Nanobody swaps against a putative bacterial pterin-4-alpha-carbinolamine dehydratase

The target, a putative pterin-4-alpha-carbinolamine dehydratase: MARDTTKLTSEELYRFLGRYPLWKHEEGMLRRTYEAPNFLAGIEFVNRLAKVAEAADHHPDIDIRWRKVTLALVTHDAGGITSRDTELAAEADSLFAQVAVAS

The starting nanobody: QVQLQESGGGLVQPGGSLRLSCAASGSVSNIFLQGWYRQDPGKGRELVALIDTGGSTDYAGSVKGRFTISRDNAKNTVYLEMSSLKPEDTAVYYCNAFVRVSETTSERFWGQGTQVTVSS

A model of the two together, with the target as the first chain:
Amino acid sequence: MARDTTKLTSEELYRFLGRYPLWKHEEGMLRRTYEAPNFLAGIEFVNRLAKVAEAADHHPDIDIRWRKVTLALVTHDAGGITSRDTELAAEADSLFAQVAVAS
Amino acid sequence: QVQLQESGGGLVQPGGSLRLSCAASGSVSNIFLQGWYRQDPGKGRELVALIDTGGSTDYAGSVKGRFTISRDNAKNTVYLEMSSLKPEDTAVYYCNAFVRVSETTSERFWGQGTQVTVSS
């Protein structure tokens, strides 16, 4: 069977955005910019995120500007945001919290 | 464009109660989700409670059973009834409204915050 590619309902999407207030809903995507304490912490965050994304077979767009890391998530196959996007976004928040403290 | 104004904060003893209010004005018909968040200095904003347009609610585990979110649609006002207050509830409380801007874009609006201090 295919991976979960069912688009979230508006209610589901807004519940996620309420629970994760630093994520934005823009251009049909979930987007968040993380500001790491330094460049190497930002790279460490990306390295940890990459492993989770690869294991989930679901990959964000990643933009790195010095110590700012911007993630954008959408499920192209579904034409919108799915639980795969919100789950990875939640994991990303957790990973960043670990990296920000450890640095 | 939505404007939010919090009120009702203050100093209260442990075990006490407070009622926070968040009055919304502007393009209020586009609001799909409202909530309360709180913030200690130097930390991120933590979810406290959410309410959607259908009246469904959600609470952070740390406040469940002690706090109640509600909405008065006629006044465009969301309330947070806080009881059994503890020192760890001390924070600046912010209300939030989540607004649909287009089919692909939503925007958050925040109030200016109201201080709640729980101390003997």

The site ran from a target helix bearing Tyr14, Arg15, Leu17, Gly18 and Arg19, through a loop around Pro21, to a strand and turn spanning His25 to Gly28. Numbering is sequential along each chain; residues mentioned below belong to the target up to 28 and to the binder from 32 onward. All structures were computed, so every binding effect is a prediction, not a measurement. Each variant was built on and compared with the best design so far, called the reference.

1. S106T changed a CDR3 serine that hydrogen-bonded to the target's Tyr14 and His25. We'd expect binding on par with the reference. Threonine kept the backbone pairing with His25 and reached Leu17 but lost the side-chain hydrogen bonds, perhaps an even trade.

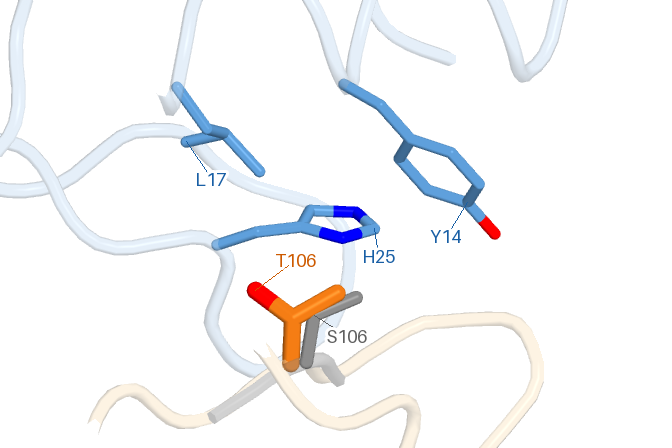
S106T beside target Tyr14, Leu17 and His25, with the old side chain gray, the new one orange and target residues blue. Each close-up shows one of several predicted models, with close polar atoms joined by dashes; the discussion ignores those that don't recur across predictions.

2. D58E/T104Y/T105S altered CDR2's salt bridge to target Arg19 and two CDR3 threonines lying along His25 to Gly28. After these swaps, predicted affinity stayed about level. Glu58 bridged to both Arg15 and Arg19, while Tyr104 and Ser105 preserved the hydrogen bonds of the threonines. The extra salt bridge brought no evident net gain.

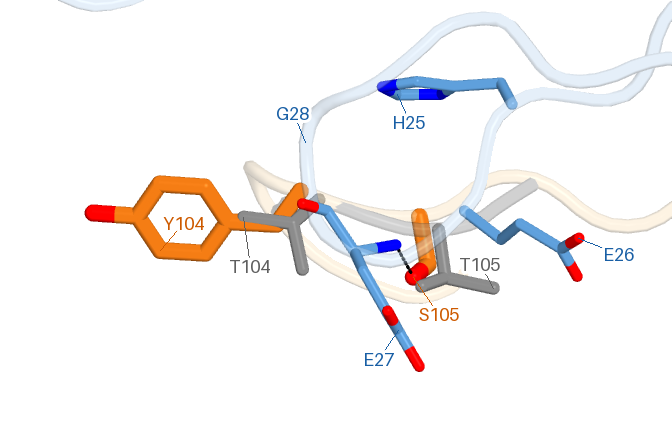
T104Y and T105S with target His25, Glu26, Glu27 and Gly28.

3. T104R replaced a threonine whose backbone bonded to target His25, Glu27 and Gly28. This binder should hold the target about as avidly as the reference. Arginine retained those bonds and added one to the Glu27 backbone, suggesting that the main chain did most of the work here.

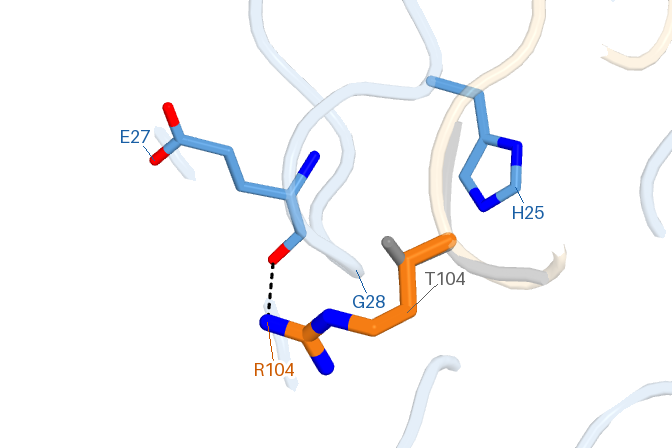
T104R with target His25, Glu27 and Gly28.

4. L33G/D52G/D58R removed a CDR1 leucine resting on target Tyr14, a CDR2 aspartate grazing Arg15, and the salt bridge to Arg19. The short version: likely no change in binding. Arg58 sat near the like charges of Arg15 and Arg19, but the Gly52 backbone bonded to Tyr14, Leu50 gained contact with that ring, and Ser56 bonded to Glu11. These additions may have offset the repulsion.

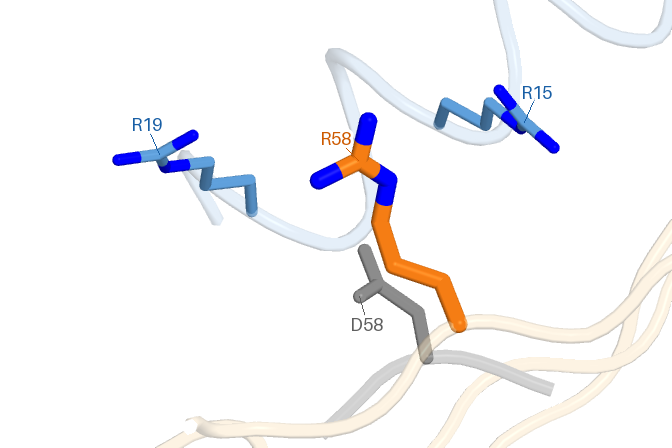
D58R with target Arg15 and Arg19.

5. Take L50R, at a CDR2 leucine that lay against target Gly18. It hurt predicted binding badly, and the nanobody could no longer be placed reliably. Glycine leaves an exposed patch of helix suited to close nonpolar contact; a long cation there, flanked by Arg15 and Arg19, probably met both crowding and repulsion.

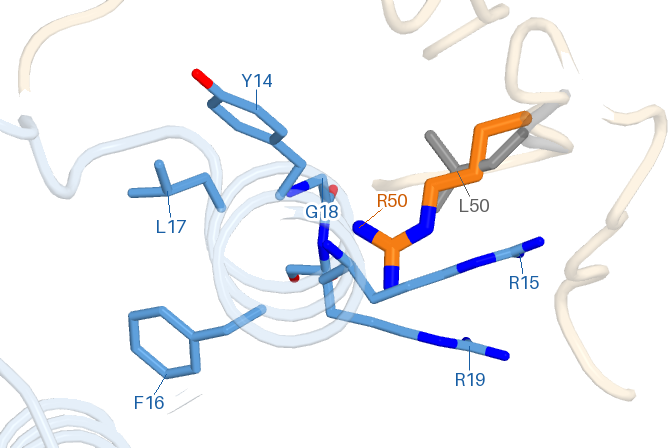
L50R laid onto the earlier design's pose, with target residues Tyr14 through Arg19.

6. L33R/S106N/R108N changed the leucine on target Tyr14, the serine on His25, and a CDR3 arginine bonded to the backbone of Leu17, Pro21 and Trp23. I'd call this a heavy loss for predicted binding. No trustworthy complex emerged. Asparagine may have been too short to replace Arg108, but the three swaps could not be separated.

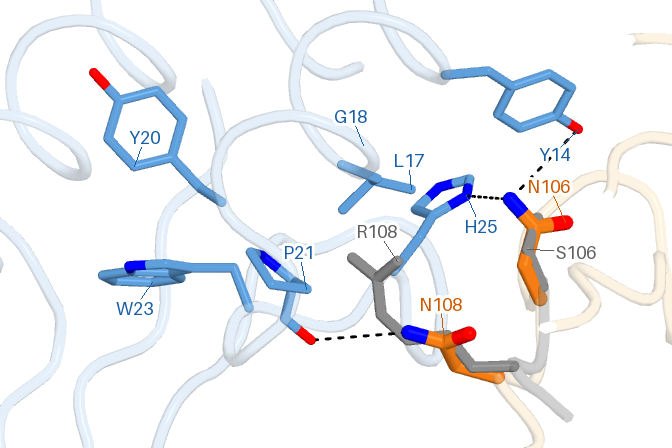
S106N and R108N with target residues including Tyr14, Leu17, Pro21, Trp23 and His25.

7. Y59T replaced a CDR2 tyrosine whose backbone bonded to target Arg19. We'd expect much the same binding as the reference. Thr59 had no persistent contact, and binder Arg100 lost its bond to Ser10, so both interactions appeared dispensable.

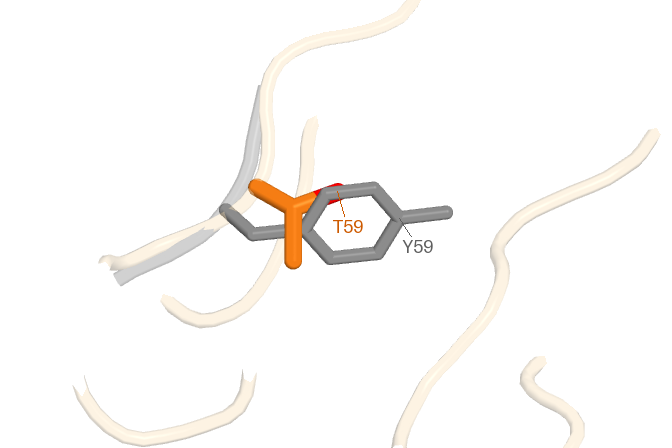
Y59T, with no target residue near enough to be drawn.

8. F32V/T104Y/T105S shrank a CDR1 phenylalanine on target Tyr14 and again changed the threonines along His25 to Gly28. The model showed a gain in affinity, and this variant became the reference. Val32 still met Tyr14 and Tyr104 kept the backbone bonds, while Ser105 lost the bond to Glu27. Since the CDR3 pair had been neutral alongside D58E, a better fit of valine against Tyr14 was plausible, but F32V was never tested alone.

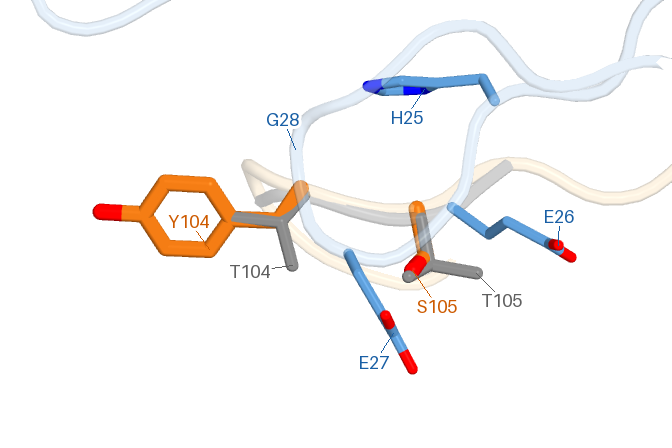
T104Y and T105S with target His25 through Gly28.

9. V32L/E103Y/Y104F changed the valine on target Tyr14, a CDR3 glutamate skimming His25, and the tyrosine against Gly28. This binder should bind far less avidly than the reference. Leu32 still touched Tyr14, Tyr103 remained marginal, and Phe104 lost the backbone pairing with Glu27, although Ser105 gained a bond there. Such modest shifts did not explain so large a drop.

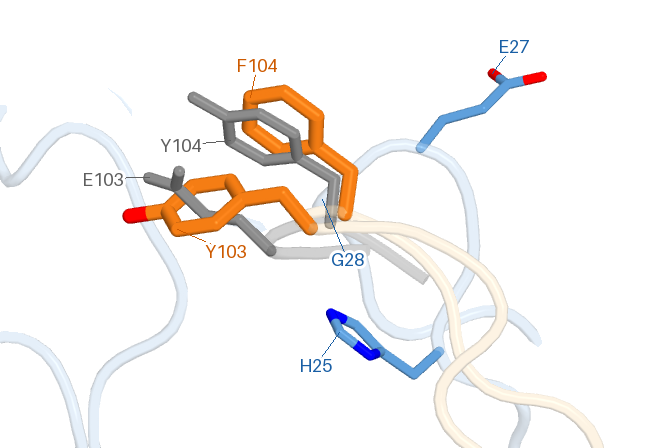
Y104F and E103Y with target His25, Glu27 and Gly28.

10. Y104I replaced that same tyrosine, with its backbone bonds to target His25, Glu27 and Gly28. In short, binding was probably unchanged. Isoleucine kept them all, again pointing to a main-chain role. Elsewhere, the salt bridge to Arg15 passed from binder Asp52 to Asp58.

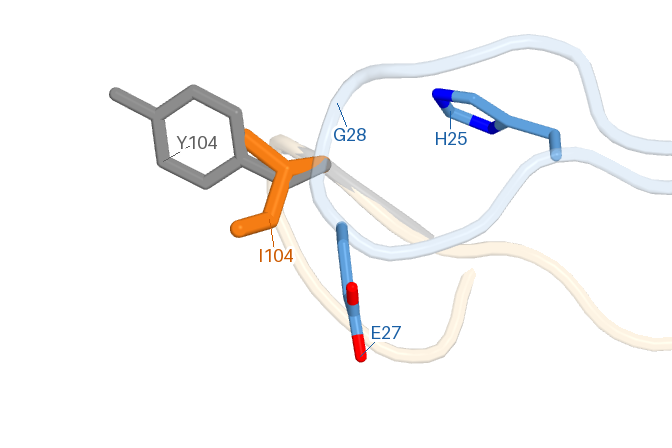
Y104I with target His25, Glu27 and Gly28.

11. Consider S105E, at a serine that only brushed target His25 and Glu26. It made no real difference to modeled binding. Glutamate lay against the like-charged Glu26 but bonded to the Glu27 backbone, and the two effects may have canceled.

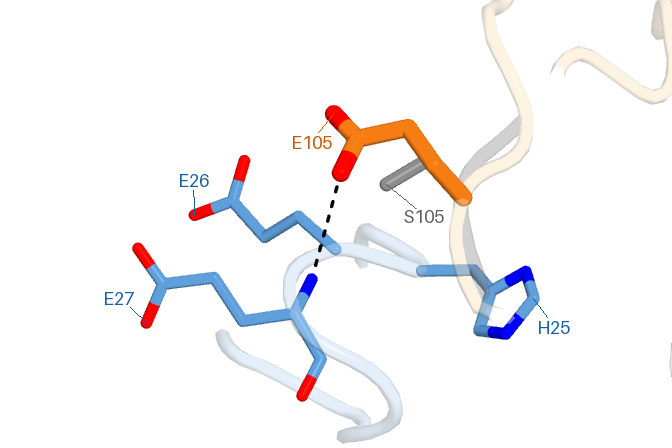
S105E with target His25, Glu26 and Glu27.

12. L50G stripped away the side chain covering target Gly18. I'd call it neutral for predicted binding. Gly50 made no lasting contact, and Asp52 lost its bridge to Arg15, while Ser105 gained a bond to Glu27. Position 50 apparently tolerated a gap far better than an arginine.

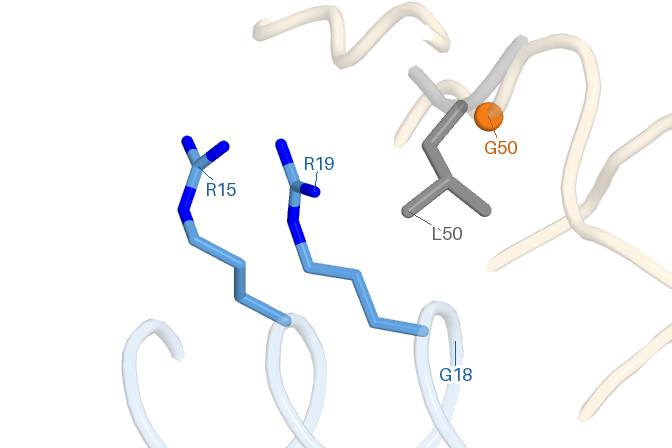
L50G with target Arg15, Gly18 and Arg19.

13. D58E, this time alone, lengthened the acid paired with target Arg19. We'd expect stronger binding, and it became the reference. Glu58 kept the salt bridge and also lay along the arginine, so its extra methylene probably improved the fit. Why no gain appeared in variant 2 was unclear, though the accompanying residues differed.

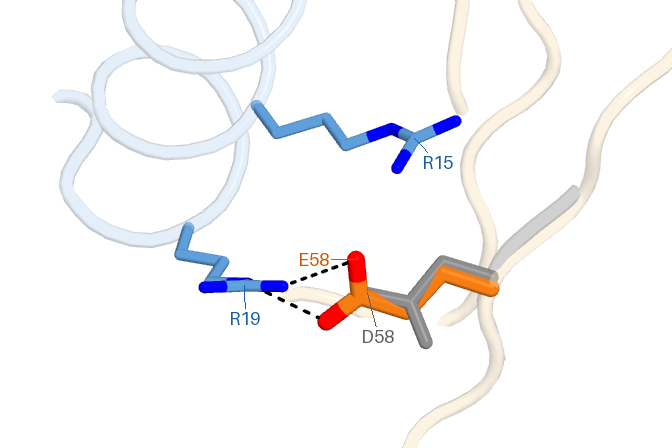
D58E with target Arg15 and Arg19.

14. F98I replaced a CDR3 phenylalanine that contacted target Tyr14 and Leu17. After the swap, predicted affinity rose, making this the reference. Ile98 touched only Leu17, while binder Arg108 gained contact with Leu17 and a bond to the Tyr20 backbone. The smaller side chain may have let the arginine settle closer.

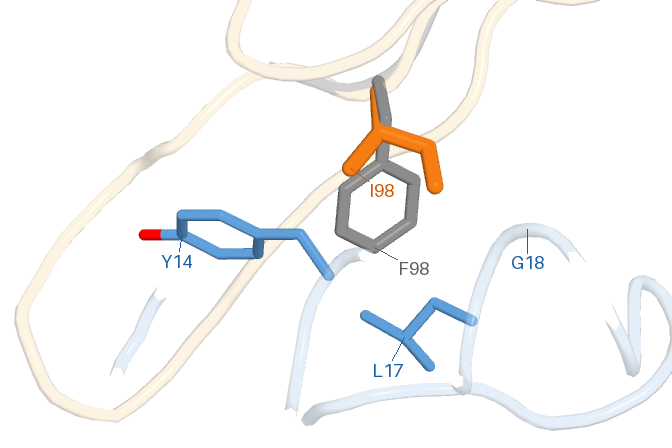
F98I with target Tyr14, Leu17 and Gly18.

15. S105A removed the hydroxyl from a serine at the fringe of target His25 and Glu26. This binder should bind about as well as the reference. Alanine was equally peripheral, consistent with a position that asked little of its side chain.

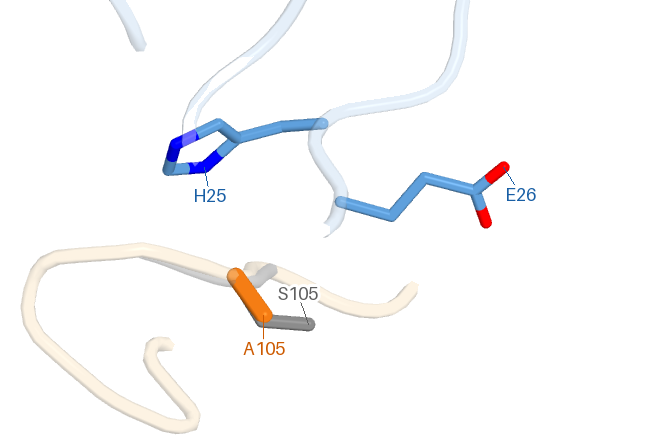
S105A with target His25 and Glu26.

16. R108Y replaced the arginine bonded to the target backbone at Leu17, Tyr20, Pro21 and Trp23. The upshot: likely no change in affinity. Tyrosine kept the bonds to Leu17 and Trp23 and lay against Leu17, Pro21 and Trp23. Reach and a hydrogen-bond donor seemed to matter more than charge.

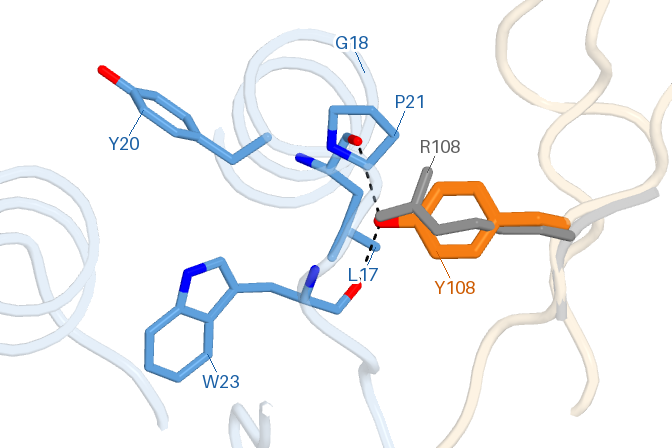
R108Y with target Leu17, Gly18, Tyr20, Pro21 and Trp23.

17. Take V32F/D52W/E103S, which changed the valine on target Tyr14, the aspartate bridged to Arg15, and the glutamate just reaching Lys7 and His25. It hurt predicted binding severely. Phe32 contacted Ser10 and Tyr14, Trp52 lay against Arg15 without a salt bridge, and Glu58 lost its close packing with Arg19. Added bulk along the helix was a possible cause. However, both this variant and variant 9 enlarged residue 32 and removed Glu103, so either change could have contributed.

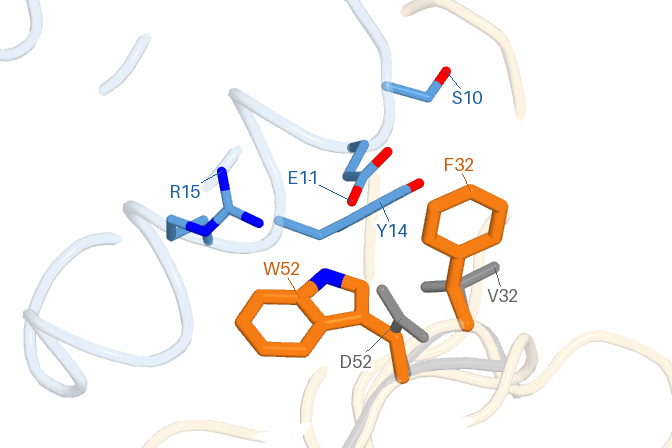
D52W and V32F with target Ser10, Glu11, Tyr14 and Arg15.

The best design overall was variant 14, carrying F32V/D58E/F98I/T104Y/T105S and predicted to bind far better than the start, with a confidently modeled interface.

Its sequence: QVQLQESGGGLVQPGGSLRLSCAASGSVSNIVLQGWYRQDPGKGRELVALIDTGGSTEYAGSVKGRFTISRDNAKNTVYLEMSSLKPEDTAVYYCNAIVRVSEYSSERFWGQGTQVTVSS

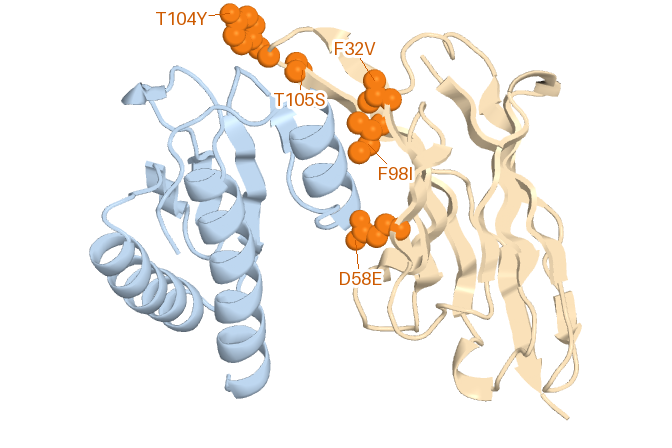
The final complex, with the target pale blue, the binder pale orange and side chains differing from the start as orange spheres.

Along the target helix, the predictions favored compact hydrophobic side chains: isoleucine at binder position 98 against Leu17 and, less certainly, valine at 32 against Tyr14. They favored glutamate at 58, which in the final model bridged Arg15 and Arg19, with Asp52 also engaging Arg15. The loop around Pro21 suited a long hydrogen-bond donor at 108, arginine or tyrosine, with framework Tyr37 and Trp110 alongside. The His25 to Gly28 stretch mainly wanted backbone pairing from 104 and 106; varied side chains served at 104 and 105, and serine or threonine at 106.

The clearest thing to avoid was arginine at 50, over Gly18. The predictions also argued against the combinations that enlarged residue 32 while replacing Glu103, and against L33R/S106N/R108N, although no single swap in those sets could be blamed.